Target: transcriptional regulator MraZ

Target sequence: MFIGEYRFSMDAKGRVSIPTKFREELGEVFYITKGFDTCLFVYSAGEWERFMQKLDAARLSSKDSRKIQRFFLAASTECSIDKQGRVLLSAPQREYAGIEKDVVIIGVSNRLEIWAEDAWRSYVENEETDISGLADRMEDLEL

Starting binder sequence: SDEEDLRIAMKTIAFIVEVDSAINFYEKSGYPDEKIIKVLKKMEKSLFEMDNEEFKKVLKAILN

Predicted complex (target, then binder):
Amino acid sequence: MFIGEYRFSMDAKGRVSIPTKFREELGEVFYITKGFDTCLFVYSAGEWERFMQKLDAARLSSKDSRKIQRFFLAASTECSIDKQGRVLLSAPQREYAGIEKDVVIIGVSNRLEIWAEDAWRSYVENEETDISGLADRMEDLEL
Amino acid sequence: SDEEDLRIAMKTIAFIVEVDSAINFYEKSGYPDEKIIKVLKKMEKSLFEMDNEEFKKVLKAILN
């Protein structure tokens, strides 16, 4: 199970370190693709297979299924960790996630997520604002 | 519209992905709760069987 938050810098070739504690569970071959919130998803081979099975099993129109599969599959890369514990992010992956240098890698139970640091900060700040605004609206409704 | 339908379909996938992550957490954590796991697995099954119109109703109920 993946848990925790770790900060790294991407090198000039587009490689980022994977936290040492995640490497055994991630395995020798793993997959990187697009995430939902302008981040990247990282799946072990077993979890990648389960993810693909879920995309295929969802009750979607043929048109929507095809577009969603293209969104994830076209962006995907089959990866391995190099001798220095790093993985290459493709140029399209970096562009999608807005990754230039500083990254945040988080464990989310069955996957990792790779975020540009500024995108992660904005995501966290926006969630805090949303919770505050919700609390204000709930207080108003009690009147 | 075709764009709204795709957005709803993508949100359905996002919910399935998040429910699956939660199931994995409870199954593999030091705090296994079979009641919660059973509820989450039932929810995941229901999400797989929803079309866009059914999921729109769920979204409206959650948001309002």
């Amino acid at each position: 199970m993946f848990i925790g938050e770790y900060r790294f810098s991407m090198d000039a070739k587009g490689r980022v370190s994977i936290p040492t504690k995640f490497r055994e569970e991630l395995g020798e071959v793993f997959y990187i693709t697009k995430g939902f919130d302008t981040c990247l998803f990282v799946y072990s081979a077993g979890e990648w297979e389960r993810f693909m099975q879920k995309l295929d099993a969802a009750r979607l129109s043929s048109k929507d299924s095809r577009k969603i599969q293209r969104f994830f599959l076209a962006a995907s890369t089959e990866c391995s960790i190099d001798k220095q514990g790093r993985v290459l992010l493709s140029a399209p992956q970096r562009e999608y996630a807005g990754i230039e240098k500083d990254v945040v890698i988080i464990g989310v139970s069955n996957r990792l997520e790779i975020w540009a640091e500024d995108a992660w900060r904005s995501y966290v700040e926006n969630e805090e604002t949303d919770i505050s605004g919700l609390a204000d609206r709930m207080e108003d409704l009690e009147l | 519209s075709d764009e709204e339908d795709l957005r709803i379909a993508m949100k359905t996938i996002a919910f399935i992905v998040e429910v699956d992550s939660a199931i994995n957490f409870y199954e593999k954590s030091g705090y296994p709760d079979e009641k919660i796991i059973k509820v989450l697995k039932k929810m995941e099954k229901s999400l797989f069987e929803m079309d866009n119109e059914e999921f729109k109703k769920v979204l409206k109920a959650i948001l309002n």

All structures, and the effect of every edit on binding, are computational predictions rather than measurements.

## Mutant 1: A14→K

With A14→K, binding is expected to stay about level with the starting design, which remains the running best. The lysine, on binder helix 1, keeps alanine's contact with target F36 and adds a salt bridge to target D37. Binder E18 meanwhile loses its salt bridge to target R111, so the changes may offset each other.

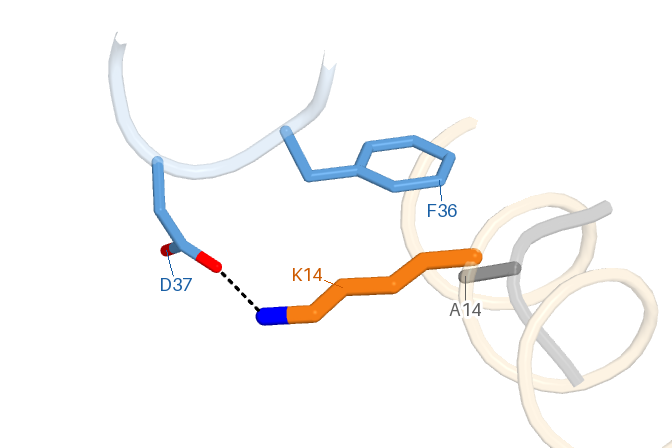
A14→K beside target F36 and D37, with the old side chain gray, the new one orange and target residues blue. Each close-up shows one of several predicted models, with close polar atoms joined by dashes; a bond that most other predictions lack is treated as absent in the text.

## Mutant 2: S21→A

The predicted effect of S21→A is to leave binding much as it was, and the edit is not kept. Alanine gives up this helix 1 serine's hydrogen bonds to target N110 and the V108 backbone, while its own backbone still bonds to target S109. The hydroxyl appears dispensable.

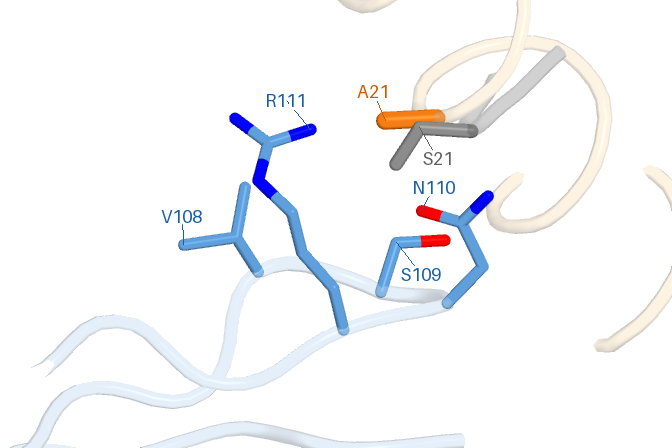
S21→A with target V108, S109, N110 and R111.

## Mutant 3: E18→Q and S21→Y

The binder with E18→Q and S21→Y is predicted to underperform the running best by a wide margin, and both edits are dropped. It cannot be placed reliably on the target. Glutamine removes the charge that pairs with target R111, and tyrosine may be too large for serine's place against the target's V108–N110 segment. Either could be responsible.

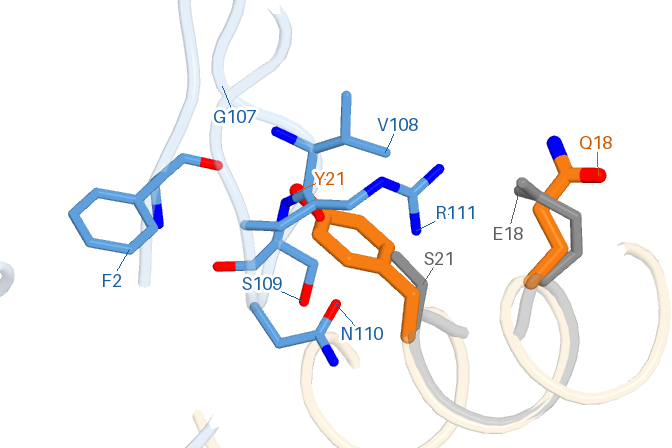
E18→Q and S21→Y laid onto the earlier design's pose, with target F2 and G107 through R111.

## Mutant 4: A9→R and D20→T

Together, A9→R and D20→T render the modelled binder far less potent at binding, and neither is kept. On helix 1, position 9 trades contact with target D64 for target L60 and I68, hydrophobic neighbours for a charged arginine. Threonine still rests on target K54 but lacks aspartate's salt bridge to it and hydrogen bond to target N110. Both changes are plausible costs.

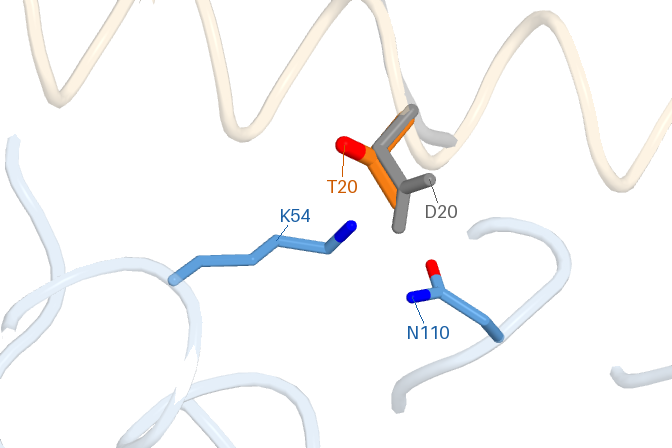
D20→T with target K54 and N110, the old binder laid onto the new pose.

## Mutant 5: E44→A

What E44→A does to predicted binding is reduce it sharply, so the glutamate stays. This helix 2 residue only grazes target K54, and the mutant has no dependable bound structure. Lost charge attraction may contribute, but so slight a contact does not explain so large an effect.

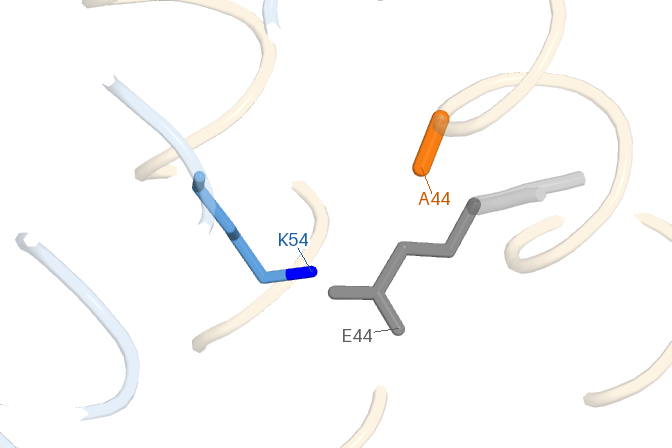
E44→A with target K54.

## Mutant 6: D2→A and N24→Q

Adding D2→A and N24→Q to helix 1 should make little difference to predicted binding, and the running best stands. Alanine forfeits the salt bridge to target K63. The longer glutamine hydrogen-bonds to target E47 instead of S109 and stays against N110. Binder D20 also exchanges its hydrogen bond to target N110 for a salt bridge to R50, suggesting some freedom among these polar contacts.

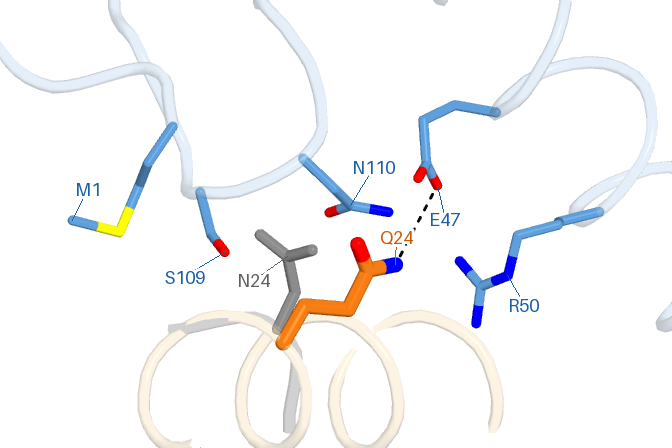
N24→Q with target M1, E47, R50, S109 and N110.

## Mutant 7: T12→Q

With T12→Q, binding is expected to increase, and this mutant becomes the running best. Threonine at this helix 1 position has no consistent target partner, whereas the longer glutamine just reaches target L60. Binder D20 gains a salt bridge to target R50, and binder N24 loses its packing against target S109. These small changes do not clearly account for the gain.

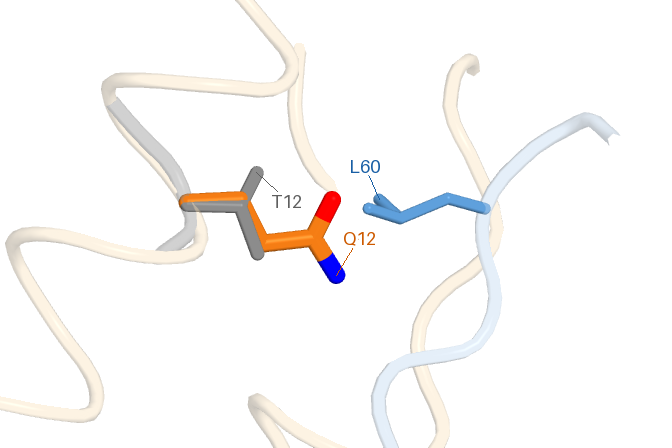
T12→Q with target L60, the old binder laid onto the new pose.

## Mutant 8: L47→M

The computed effect of L47→M is to reduce binding greatly, so leucine is retained. On helix 2 it lies against target M138, while methionine finds no lasting contact. Binder I13 and I16 also lose their packing against target F36 and K54, respectively. The branched leucine may support the helix arrangement better than a flexible methionine.

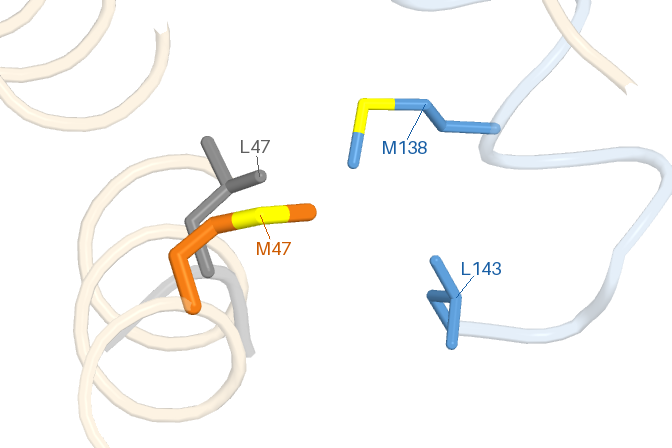
L47→M with target M138 and L143.

## Mutant 9: S21→A

The binder with S21→A, now alongside Q12, is predicted to roughly match the running best, which is unchanged. The hydrogen bond to target N110 disappears, the backbone bond to target S109 persists, and binder A9 gains contact with target L60. Again, a small side chain without a hydroxyl seems sufficient.

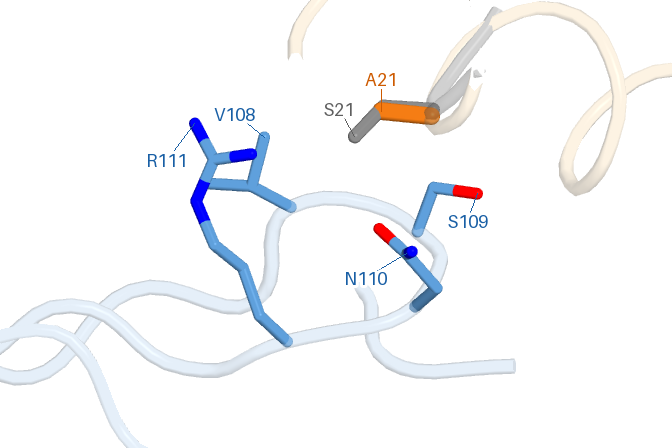
S21→A beside target V108, S109, N110 and R111.

## Mutant 10: A9→W and A14→Y

A9→W and A14→Y render the binder much weaker in predicted binding, and both are discarded. Tryptophan contacts target L60, D64 and I68 and hydrogen-bonds to D64, while tyrosine keeps the contact with target F36. However, binder L6, I13 and I16 lose their packing against target D64, L60 and K54, respectively. One or both rings may keep helix 1 from seating closely.

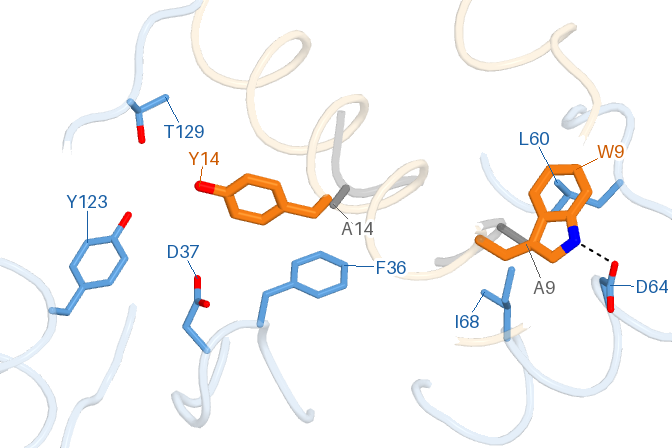
A9→W and A14→Y among target residues including F36, D37, L60, D64 and I68.

## Mutant 11: L63→N

What L63→N does to computed binding is essentially nothing, and it is not carried forward. Neither leucine nor the polar asparagine steadily engages the target from this end of helix 3, which fits the outcome. Elsewhere, binder N24 regains its packing against target S109.

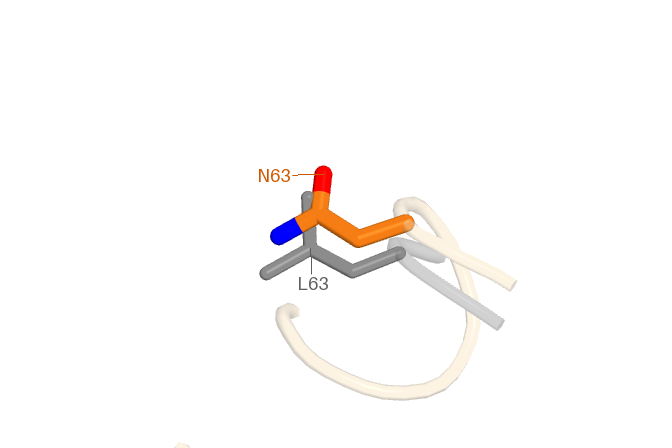
L63→N, with no target residue near enough to draw.

## Mutant 12: E54→K and V58→H

Adding E54→K and V58→H to helix 3 should make modelled binding far weaker, and neither is kept. Glutamate's glancing contact with target L143 and valine's packing against target M138 both vanish, and the binder shifts. Despite new contacts elsewhere, binder M10 leaves target F72 and binder E49 loses its backbone hydrogen bond to target R59. The charge reversal, the larger and more polar histidine, or both may unsettle this face.

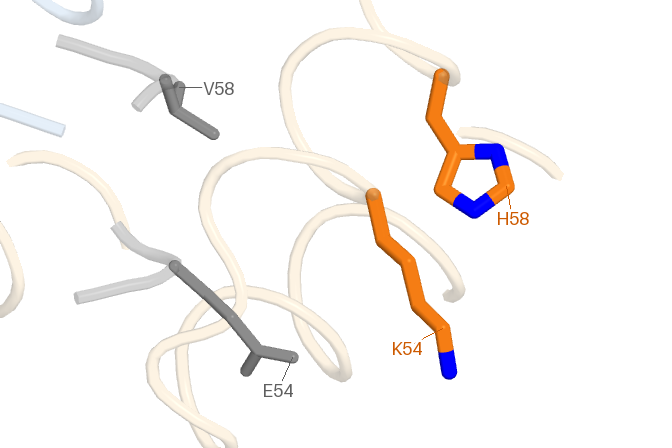
E54→K and V58→H, the old binder laid onto the new pose, with no target residue near enough to draw.

## Mutant 13: F25→A

With F25→A, binding is expected to fall well below the running best, so phenylalanine stays. The backbone hydrogen bond to target S109 survives, but packing against target M1 goes with the ring, and binder I16 loses target K54. The large hydrophobic side chain probably anchors this end of helix 1.

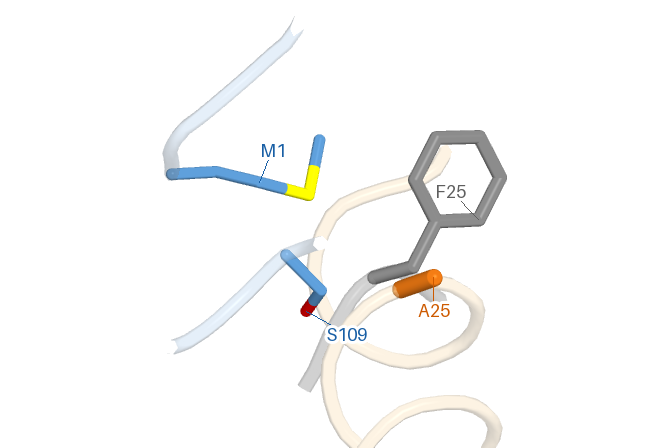
F25→A with target M1 and S109.

## Mutant 14: A14→K and V39→K

The predicted effect of A14→K with V39→K is to boost binding, and both join Q12 in the running best. Valine 39 on helix 2 has no regular target contact, but lysine lies along target A135, D136 and E139 and forms salt bridges with both acids. Binder K14 again pairs with target D37 as binder E18 loses target R111, and binder M43 and E44 gain contacts with target I131 and K54, respectively. Because A14→K alone is neutral in the starting design, K39 is the likelier source of the gain, although it is not tested alone.

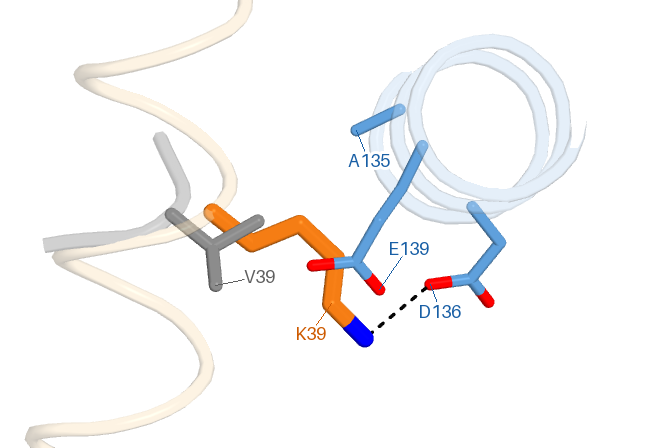
V39→K with target A135, D136 and E139.

## Mutant 15: K14→I

The binder with K14→I is predicted to fall far short of the running best, and lysine is retained. Isoleucine contacts target F36, F41, F51 and F72 but cannot form the salt bridge to D37. The binder shifts, and its D2, A9 and I13 lose target K63, D64 and F36, respectively. Reaching into the aromatic cluster seems to cost the fit of the rest of helix 1.

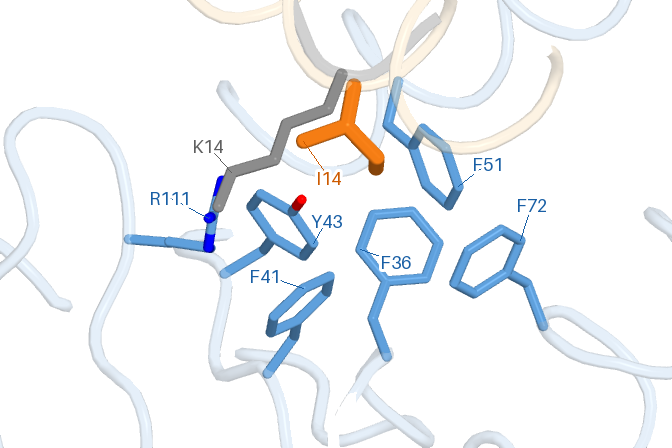
K14→I with target F36, F41, Y43, F51, F72 and R111, the old binder laid onto the new pose.

## Mutant 16: N24→H

N24→H renders the modelled binder neither clearly more nor less potent, and it is not adopted. Histidine preserves asparagine's hydrogen bond to target S109 and its packing against S109 and N110. An added contact with target M1 brings no evident benefit.

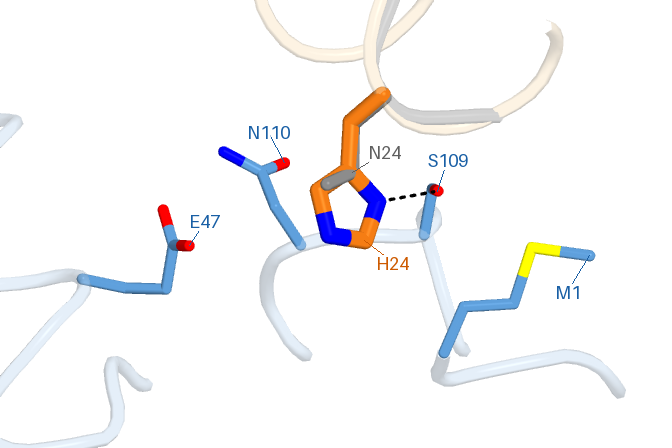
N24→H with target M1, E47, S109 and N110.

## Mutant 17: N24→H and F48→L

What N24→H and F48→L do to predicted binding is very little, and the running best stands. Histidine makes the same contacts as it does alone. On helix 2, leucine loses phenylalanine's contact with target K54, keeps A57 and A58, and forms a backbone-to-backbone hydrogen bond with R59. An aromatic ring appears unnecessary here.

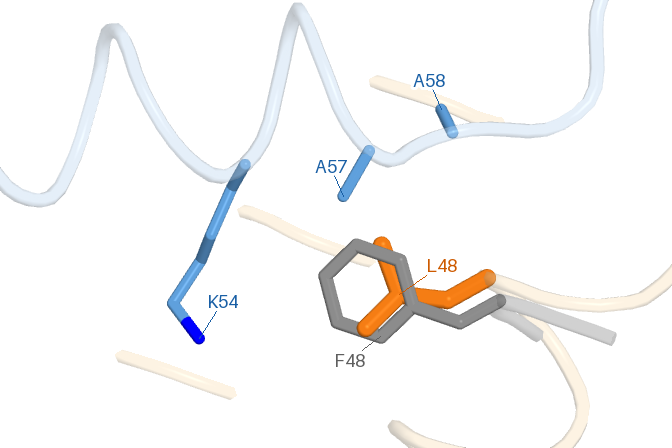
F48→L with target K54, A57 and A58.

## Mutant 18: M10→G and A61→G

Adding M10→G and A61→G should make computed binding much weaker, and both are dropped. Methionine on helix 1 nestles among target F36, I68, F71 and F72, whereas glycine merely brushes F36 and I68. On helix 3, position 61 swaps a marginal contact with target L141 for one with R137. The vacated hydrophobic patch is a plausible cause, but glycine can destabilize either helix, and the edits are not separated.

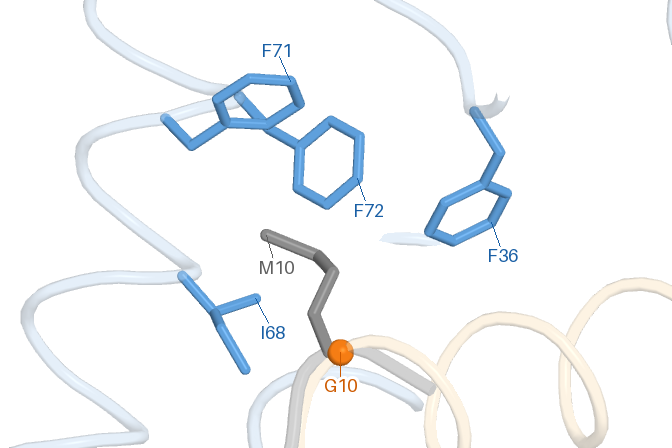
M10→G with target F36, I68, F71 and F72.

## Mutant 19: L40→V

With L40→V, binding is expected to decrease relative to the running best, so leucine stays. From helix 2, leucine lightly touches target I131, S132 and A135, while valine settles against I131. That target residue gains binder A22 but loses binder E18 and V19, and binder I16 loses target K54. The shorter, β-branched valine may rearrange the packing of the two helices unfavorably.

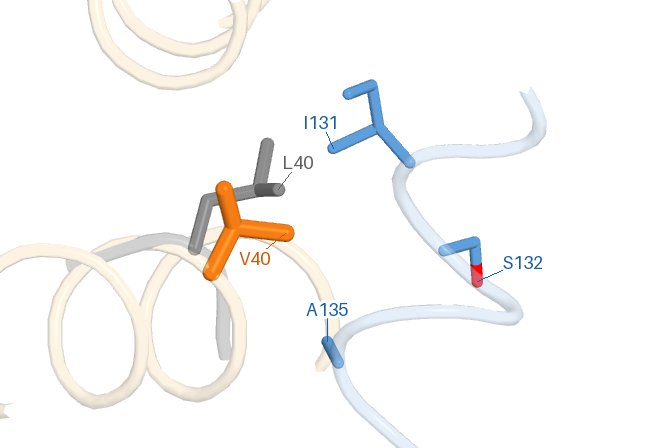
L40→V with target I131, S132 and A135.

## Final design

The best design carries T12→Q, A14→K and V39→K and is predicted to bind far better than the start.

Final binder sequence: SDEEDLRIAMKQIKFIVEVDSAINFYEKSGYPDEKIIKKLKKMEKSLFEMDNEEFKKVLKAILN

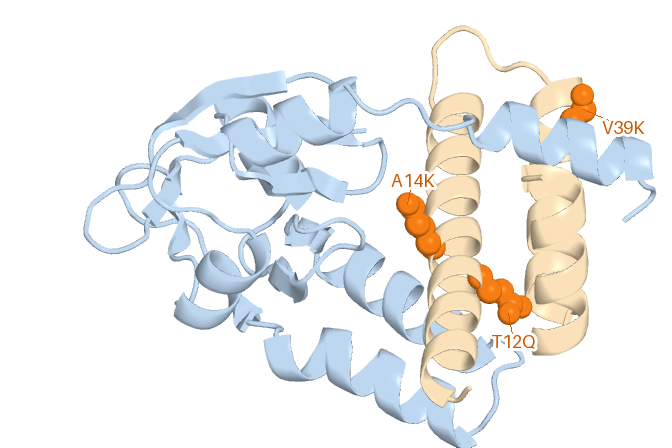
The final complex, with the target pale blue, the binder pale orange and the side chains that differ from the start as orange spheres.

## What the predictions favor

The predictions favor a hydrophobic face on binder helix 1, with L6, M10, I13 and V17 covering the target surface around F36, F51, I68 and F72, and a large side chain at binder 25 against target M1. On the other helices, they favor keeping L40 and L47, with M43, V58 and I62 meeting the region around target M138. Binder position 48 accepts phenylalanine or leucine.

Around this core they favor complementary charges: binder K39 against target D136 and E139, and binder D20 and E44 near target K54. Glutamine is preferred to threonine at binder 12. Binder position 14 takes alanine or lysine, 21 serine or alanine, and 24 asparagine, glutamine or histidine.

They disfavor isoleucine at binder 14, alanine at 25 or 44, valine at 40 and methionine at 47. On the less certain evidence of paired edits, they also disfavor bulky residues at 9, 14 and 21, glycine at 10 and 61, and lysine at 54 with histidine at 58. Extra contacts at one position appear to be a poor trade when helix 1 loses its fit elsewhere.